# Nanobody mutants against a DUF1653 domain-containing protein

The target is a DUF1653 domain-containing protein from an Anaerolineae bacterium.

Target sequence: MNEQPEPIQMLERRFNLFPARFTWRGRVYHVDAVNECKTMSGRFDSHGMHHYWVRSDGQLLHLCEVFPRNDWLIYRDSQE

Starting nanobody, numbered sequentially along the chain: EVQLVESGGGVVQPGGSLRLSCAASGFTFSRYSMYWYRQAAGIERELIASITSRGSIVYVDSVKGRFTISRDNSENTMYLQMNSLRAEDTGLYYCAAGRGPVIVALWDDDVDYWGQGTLVTVSS

Folding the sequences together gives this model.
């Protein structure tokens, strides 16, 4: 079963766009690279999401920024 | 020996266009993600566009709609078509390469190879 995404706190962005450093469950994560990103927009306004698949300490993490409130979320892969 | 050699820089008026090229040698070009960075005087070098080995493309907001990145794997060359140039586009433009499918290398240490830069000056 996939777990619901969890809130995170974004501490730093690079190039005024990409996530660079955040906290999740009380730990600080440093983003080394963005492997992929995807932007999804609503039809009529700036509602939408920026999805980022990032590398942090050898892990691939799936982050999301949700507009217009600029909430940040992390998705975890489920295990069987 | 790996080389990345940028060319096509110059002086242009606002609203003008330039096409930059980055000729690559010494590595398997088709397996690398390629990046354009720029550095204006007094600020940190910034990513402006990237194209992965599989053809995925990203632009930062400041150039989106005005710049077009492309690559020609048969010529081992990456390009940046810059249209509607503005004074704030002035700077030293660097070609860069990183192994793997990374669309953005966030830190200089994560880039495998850098070019020497080509100067673009947008002046009235």
């Amino acid at each position: 079963m996939n777990e619901q995404p969890e809130p995170i706190q974004m501490l730093e962005r690079r190039f005024n766009l990409f996530p660079a450093r955040f906290t999740w469950r009380g730990r600080v994560y440093h983003v080394d690279a963005v492997n992929e990103c995807k932007t999804m927009s609503g039809r009529f306004d700036s509602h939408g999401m920026h999805h980022y698949w990032v590398r942090s300490d050898g892990q691939l993490l799936h982050l999301c920024e949700v507009f217009p409130r600029n909430d940040w979320l992390i998705y975890r892969d489920s295990q069987e | 020996e790996v080389q990345l050699v940028e060319s096509g820089g110059g002086v242009v008026q606002p609203g003008g266009s330039l096409r930059l090229s980055c000729a690559a040698s010494g590595f398997t070009f088709s397996r690398y993600s390629m990046y354009w960075y720029r550095q204006a005087a007094g600020i940190e070098r910034e990513l402006i566009a990237s194209i992965t080995s599989r053809g995925s493309i990203v632009y930062v907001d400041s150039v989106k709609g005005r710049f077009t990145i492309s690559r020609d794997n048969s010529e081992n060359t990456m390009y940046l078509q810059m249209n509607s140039l503005r004074a704030e586009d002035t700077g030293l433009y660097y070609c860069a390469a990183g192994r793997g499918p990374v669309i953005v290398a966030l830190w200089d240490d994560d880039v495998d190879y850098w070019g020497q830069g080509t100067l673009v000056t947008v002046s009235s």

All structures and outcomes here are computed predictions, so real binding may behave differently.

## 1. I103P

I103P, in the nanobody's CDR3, gives a predicted loss against the starting design. I103 lies along target V34, N35 and E36 and forms a backbone hydrogen bond with V34, whereas the mutant cannot be placed reliably. Proline lacks an amide hydrogen and restricts the backbone, which probably disrupts pairing with this target strand.

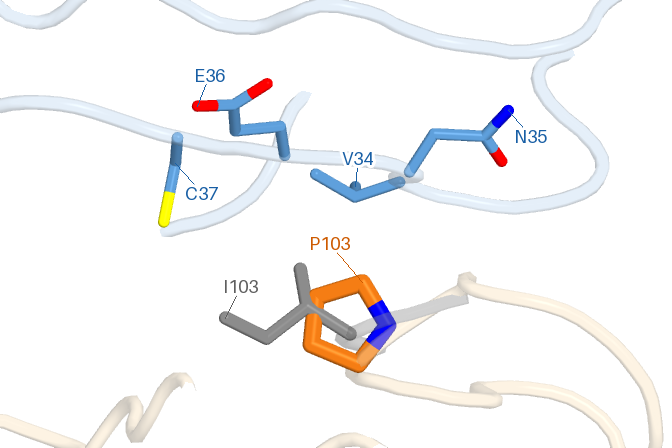
I103P overlaid on the earlier design's pose near target V34, N35 and E36, with the old side chain gray, the new one orange and target residues blue. These views use one predicted model apiece and draw its polar contacts as dashes; the text counts only contacts that most of the models share.

## 2. L106W

L106W in CDR3 is a predicted loss. The leucine nestles among target R14, F18, V31, A33 and V34, and its backbone hydrogen-bonds to R14. The mutant's binding mode is uncertain, but tryptophan may be too bulky for this largely hydrophobic site.

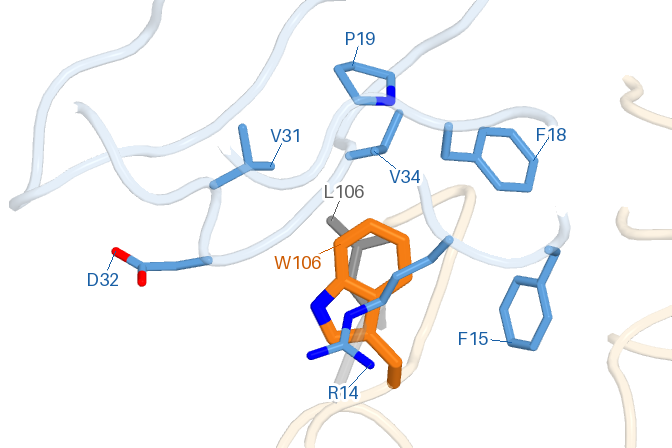
L106W among target R14, F18, V31 and V34.

## 3. V104W

The CDR3 mutation V104W brings a predicted loss. V104 rests against target F18 and V34 and pairs with the backbone of V34. No dependable complex emerges with tryptophan, whose large ring may keep the backbones apart.

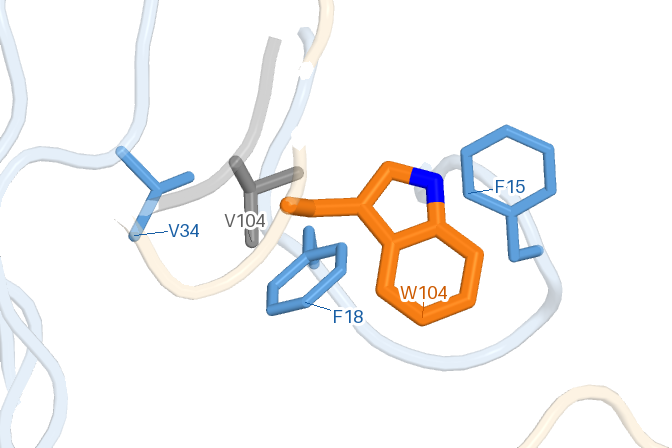
V104W beside target F15, F18 and V34.

## 4. W107Y

W107Y in CDR3 leads to a predicted loss. W107 contacts target R14, A20 and D32 and hydrogen-bonds to the backbone of V31. The mutant's placement is unresolved, so its contacts cannot show why tyrosine falls short in this design.

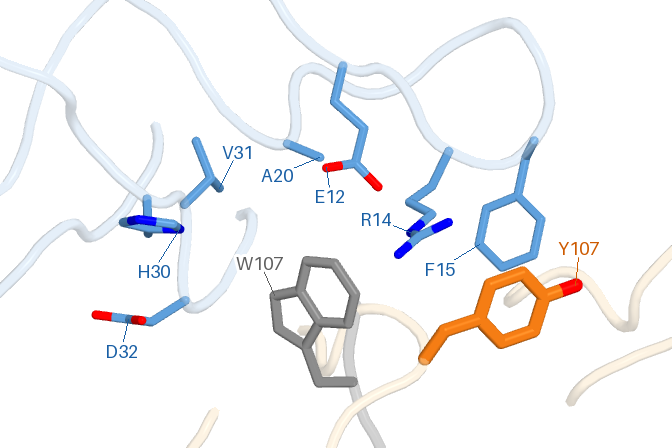
W107Y with target R14, A20, V31 and D32.

## 5. L106M

L106M makes little predicted difference and is not kept. Methionine is flexible and hydrophobic, so it could plausibly fill leucine's place by target F18, V31 and V34, although the modelled complex is too uncertain to confirm this.

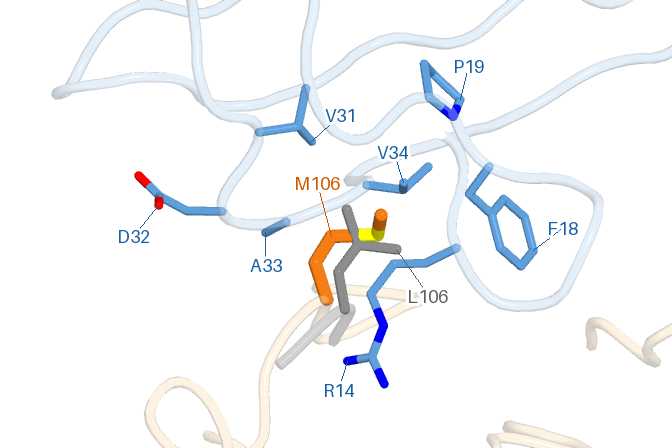
L106M near target R14, F18, V31 and V34.

## 6. W107F

A predicted loss follows from W107F. Phenylalanine is smaller than tryptophan and has no side-chain donor for a hydrogen bond to target V31. Either difference could matter, but the mutant offers no trustworthy geometry to check.

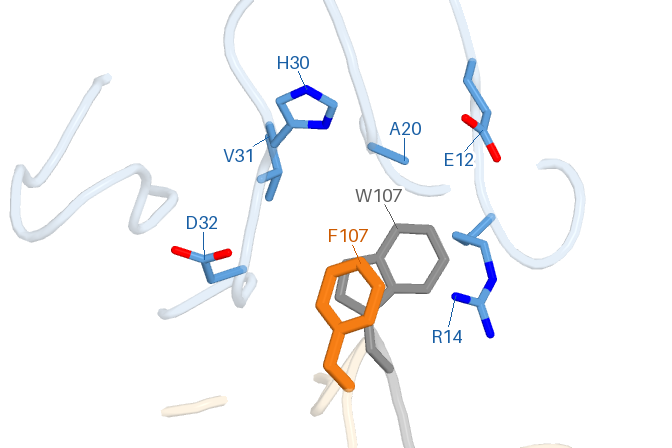
W107F beside target R14, A20, V31 and D32.

## 7. L106T

L106T comes out as a predicted loss. Where the mutant sits is unclear, but a short, polar threonine probably cannot replace leucine's hydrophobic contact with target F18, V31 and V34.

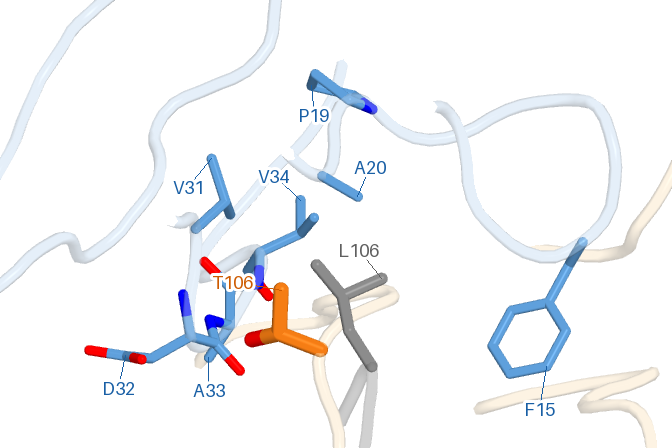
L106T overlaid on the earlier design's pose, with target A20, V31, A33 and V34.

## 8. V58P

V58P, in CDR2, produces a predicted loss, leaving the starting design as the running best. V58 leans on target F18, while the mutant has no well-defined placement. Proline may distort the backbone that supports this contact.

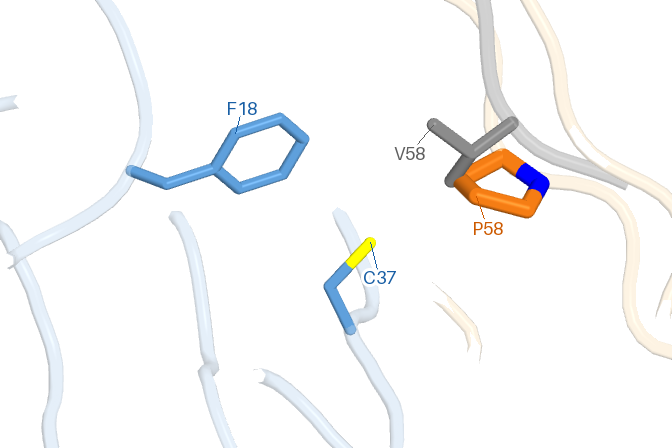
V58P near target F18 and C37.

## 9. G98R

G98R in CDR3 gives a predicted gain and becomes the running best. Neither glycine nor arginine touches the target consistently here, but nanobody I103 adds a backbone hydrogen bond with target N35. The effect seems indirect: replacing a flexible glycine may favor a loop shape that pairs better with the target strand.

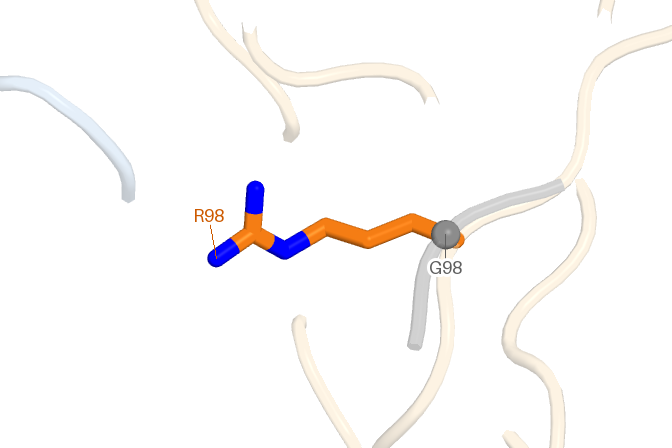
G98R, with no target residue close enough to be drawn.

## 10. V104M

V104M is a predicted loss relative to the G98R design. Methionine retains the backbone bond with target V34 and the contact with F18, but trades packing against V34 for F15. Elsewhere, nanobody L106 reaches target A20, while V58 loses target F18 and W107 loses target D32. The longer side chain may shift the surrounding interface.

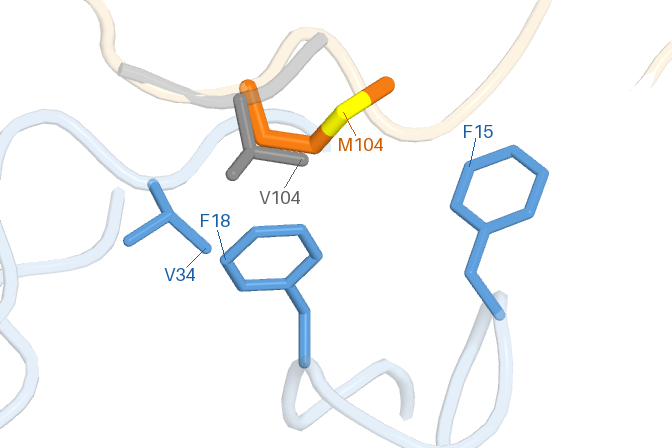
V104M with target F15, F18 and V34.

## 11. W107Y

With G98R present, W107Y leaves the prediction about level and is not carried forward. Tyrosine still meets target R14 but gives up the D32 contact and the hydrogen bond to V31, while nanobody L106 exchanges target A33 for A20. The contacts do not explain this tolerance. Since the same mutation is a predicted loss in the starting design, its effect appears to depend on the rest of the loop.

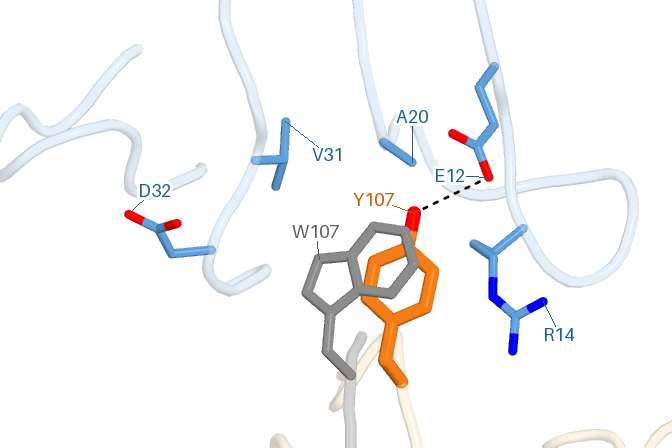
W107Y near target E12, R14, A20, V31 and D32.

## 12. L106R

L106R causes a large predicted loss. In the running best, leucine is surrounded by target R14, F18 and V31 through V34, and with arginine no convincing complex forms. Burying a long, positive side chain among hydrophobic groups, next to target R14, is likely to be costly.

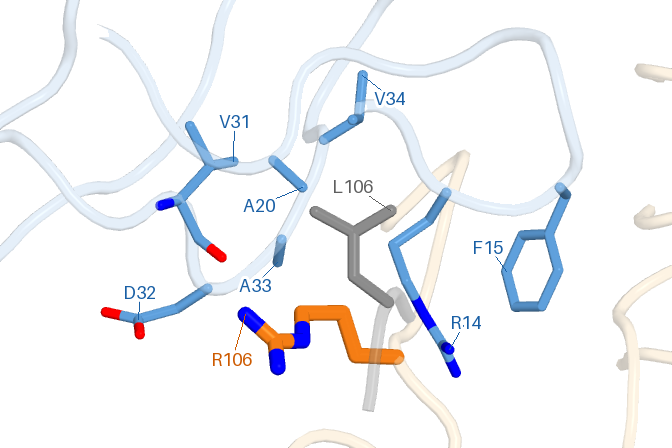
L106R overlaid on the earlier design's pose, among target R14, A20, V31 and V34.

## 13. A105P

A105P in CDR3 yields a predicted gain and joins G98R in the running best. Alanine only grazes target F15, and proline just brushes F15, D32 and A33. The neighboring nanobody residue L106 gains contact with target A20. With so little direct contact, proline probably helps by holding the loop in a shape that seats L106.

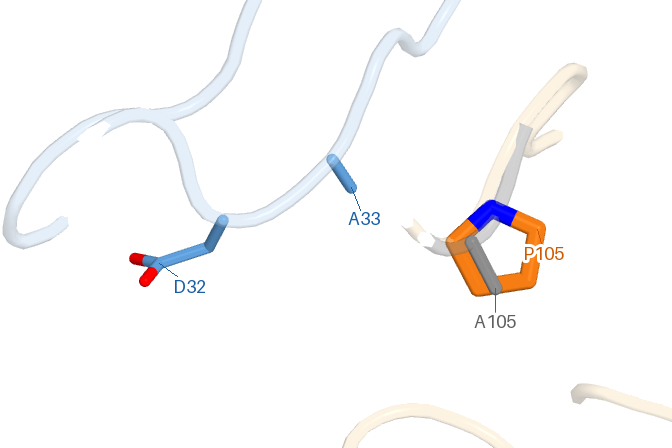
A105P beside target D32 and A33.

## 14. W107L

For W107L, the predicted loss is large. Tryptophan's contacts with target R14, A20 and D32 and its hydrogen bond to V31 give way to a faint touch on D32. Nanobody L106 also loses target F18 and A20. The milder outcomes with tyrosine and phenylalanine, though from earlier designs, suggest that a broad aromatic ring matters here.

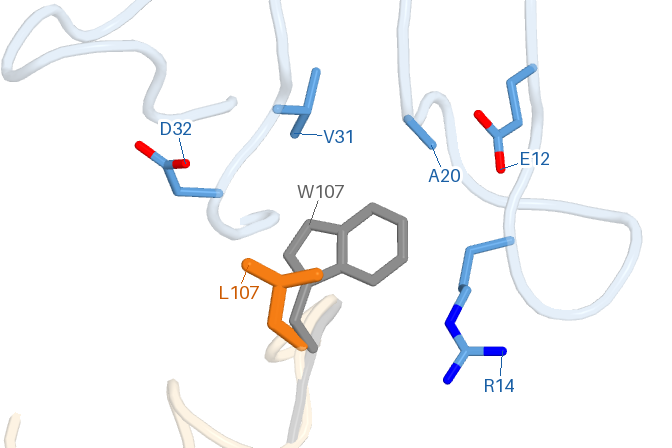
W107L with target R14, A20, V31 and D32.

## 15. V104T

V104T results in a predicted loss. Threonine keeps the contacts with target F18 and V34, including the backbone bond, but no longer meets F15. Nanobody I103 picks up target F18, and L106 loses target A33. Threonine is close to valine in shape, so the likely cost is a hydroxyl in a nonpolar patch.

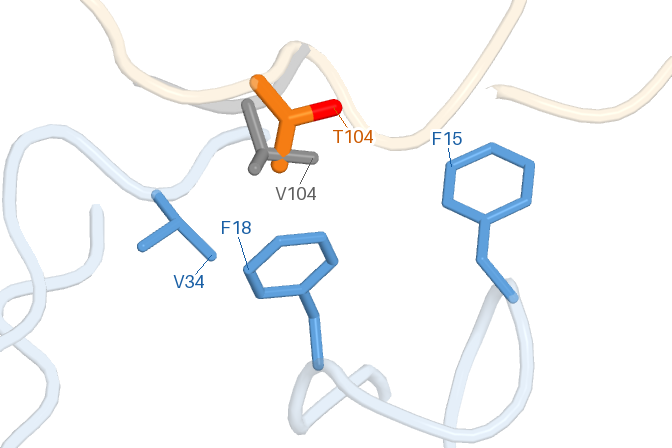
V104T near target F15, F18 and V34.

## 16. D110K

The CDR3 mutation D110K brings a predicted gain and is kept alongside G98R and A105P. Aspartate scarcely reaches target D32 and A33, whereas lysine lies against D32 and forms a salt bridge with it. Reversing the charge plausibly turns a repulsion into an attraction.

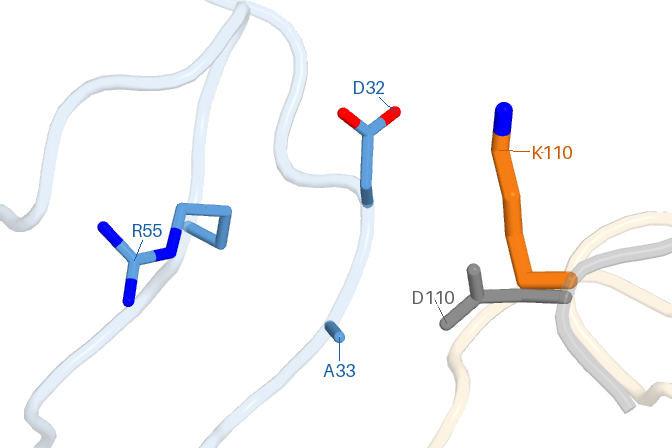
D110K with target D32, A33 and R55.

## 17. L106G

A large predicted loss accompanies L106G. In the running best, L106 contacts target R14, F18, A20 and V31 through V34, and its backbone hydrogen-bonds to R14 and D32. The mutant cannot be positioned with any certainty. Removing the side chain presumably empties the site and loosens the loop.

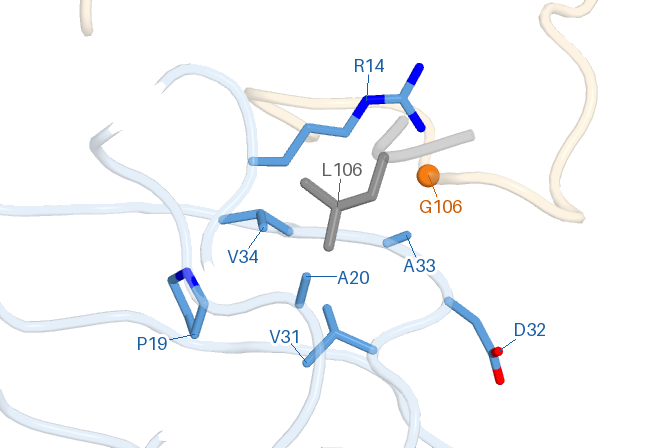
L106G among target R14, A20, V31, D32 and V34.

## 18. V58I

V58I in CDR2 is predicted to be about neutral and is not kept. Isoleucine rests on target F18 as valine does, while nanobody L106 loses contact with target A33. There seems to be room for the extra carbon, but no benefit from it.

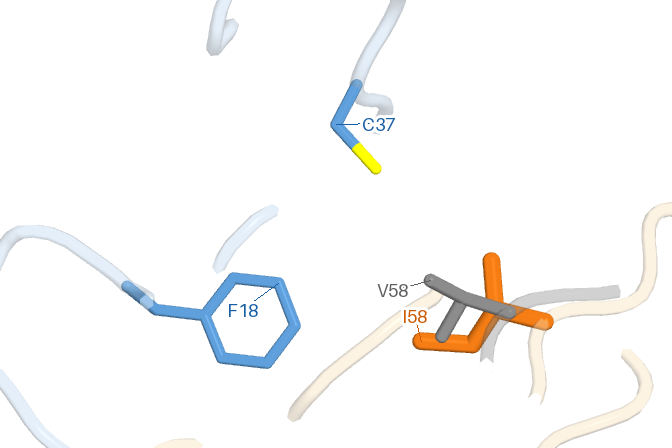
V58I beside target F18 and C37.

## The overall best design

The best design carries G98R, A105P and D110K. It shows a large predicted gain over the start, and its interface is modelled with moderate confidence.

Final nanobody: EVQLVESGGGVVQPGGSLRLSCAASGFTFSRYSMYWYRQAAGIERELIASITSRGSIVYVDSVKGRFTISRDNSENTMYLQMNSLRAEDTGLYYCAARRGPVIVPLWDDKVDYWGQGTLVTVSS

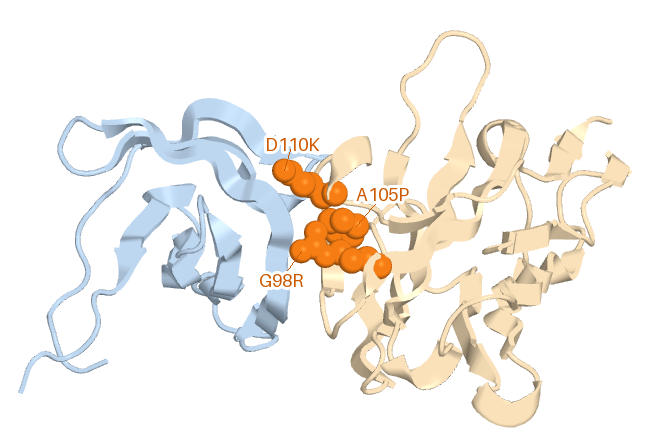
The whole final complex, with the target pale blue, the nanobody pale orange and the side chains changed by G98R, A105P and D110K as orange spheres.

## What this target wants from a binder

The predictions favor a CDR3 that pairs its backbone with the target strand from D32 to N35, with nanobody I103, V104, L106 and W107 carrying the interface. Position 103 appears to need a backbone free to hydrogen-bond, and 104 a compact, nonpolar side chain. Position 106 suits a medium-sized hydrophobic residue such as leucine, with methionine a less certain alternative. Tryptophan is the most dependable choice at 107, where tyrosine is tolerated in the G98R design.

Around this core, the predictions favor lysine at 110 opposite target D32, and valine or isoleucine at 58 against target F18. Arginine at 98 and proline at 105 probably help through loop shape. In the framework, E44 forms a salt bridge with target R14, and E46 and L47 contact target F15, though no mutant tests their importance.

The predictions argue against proline at 58 or 103, larger or polar side chains at 104, tryptophan or threonine at 106, and phenylalanine at 107. The largest predicted losses come from arginine or glycine at 106 and from replacing the aromatic ring at 107 with leucine.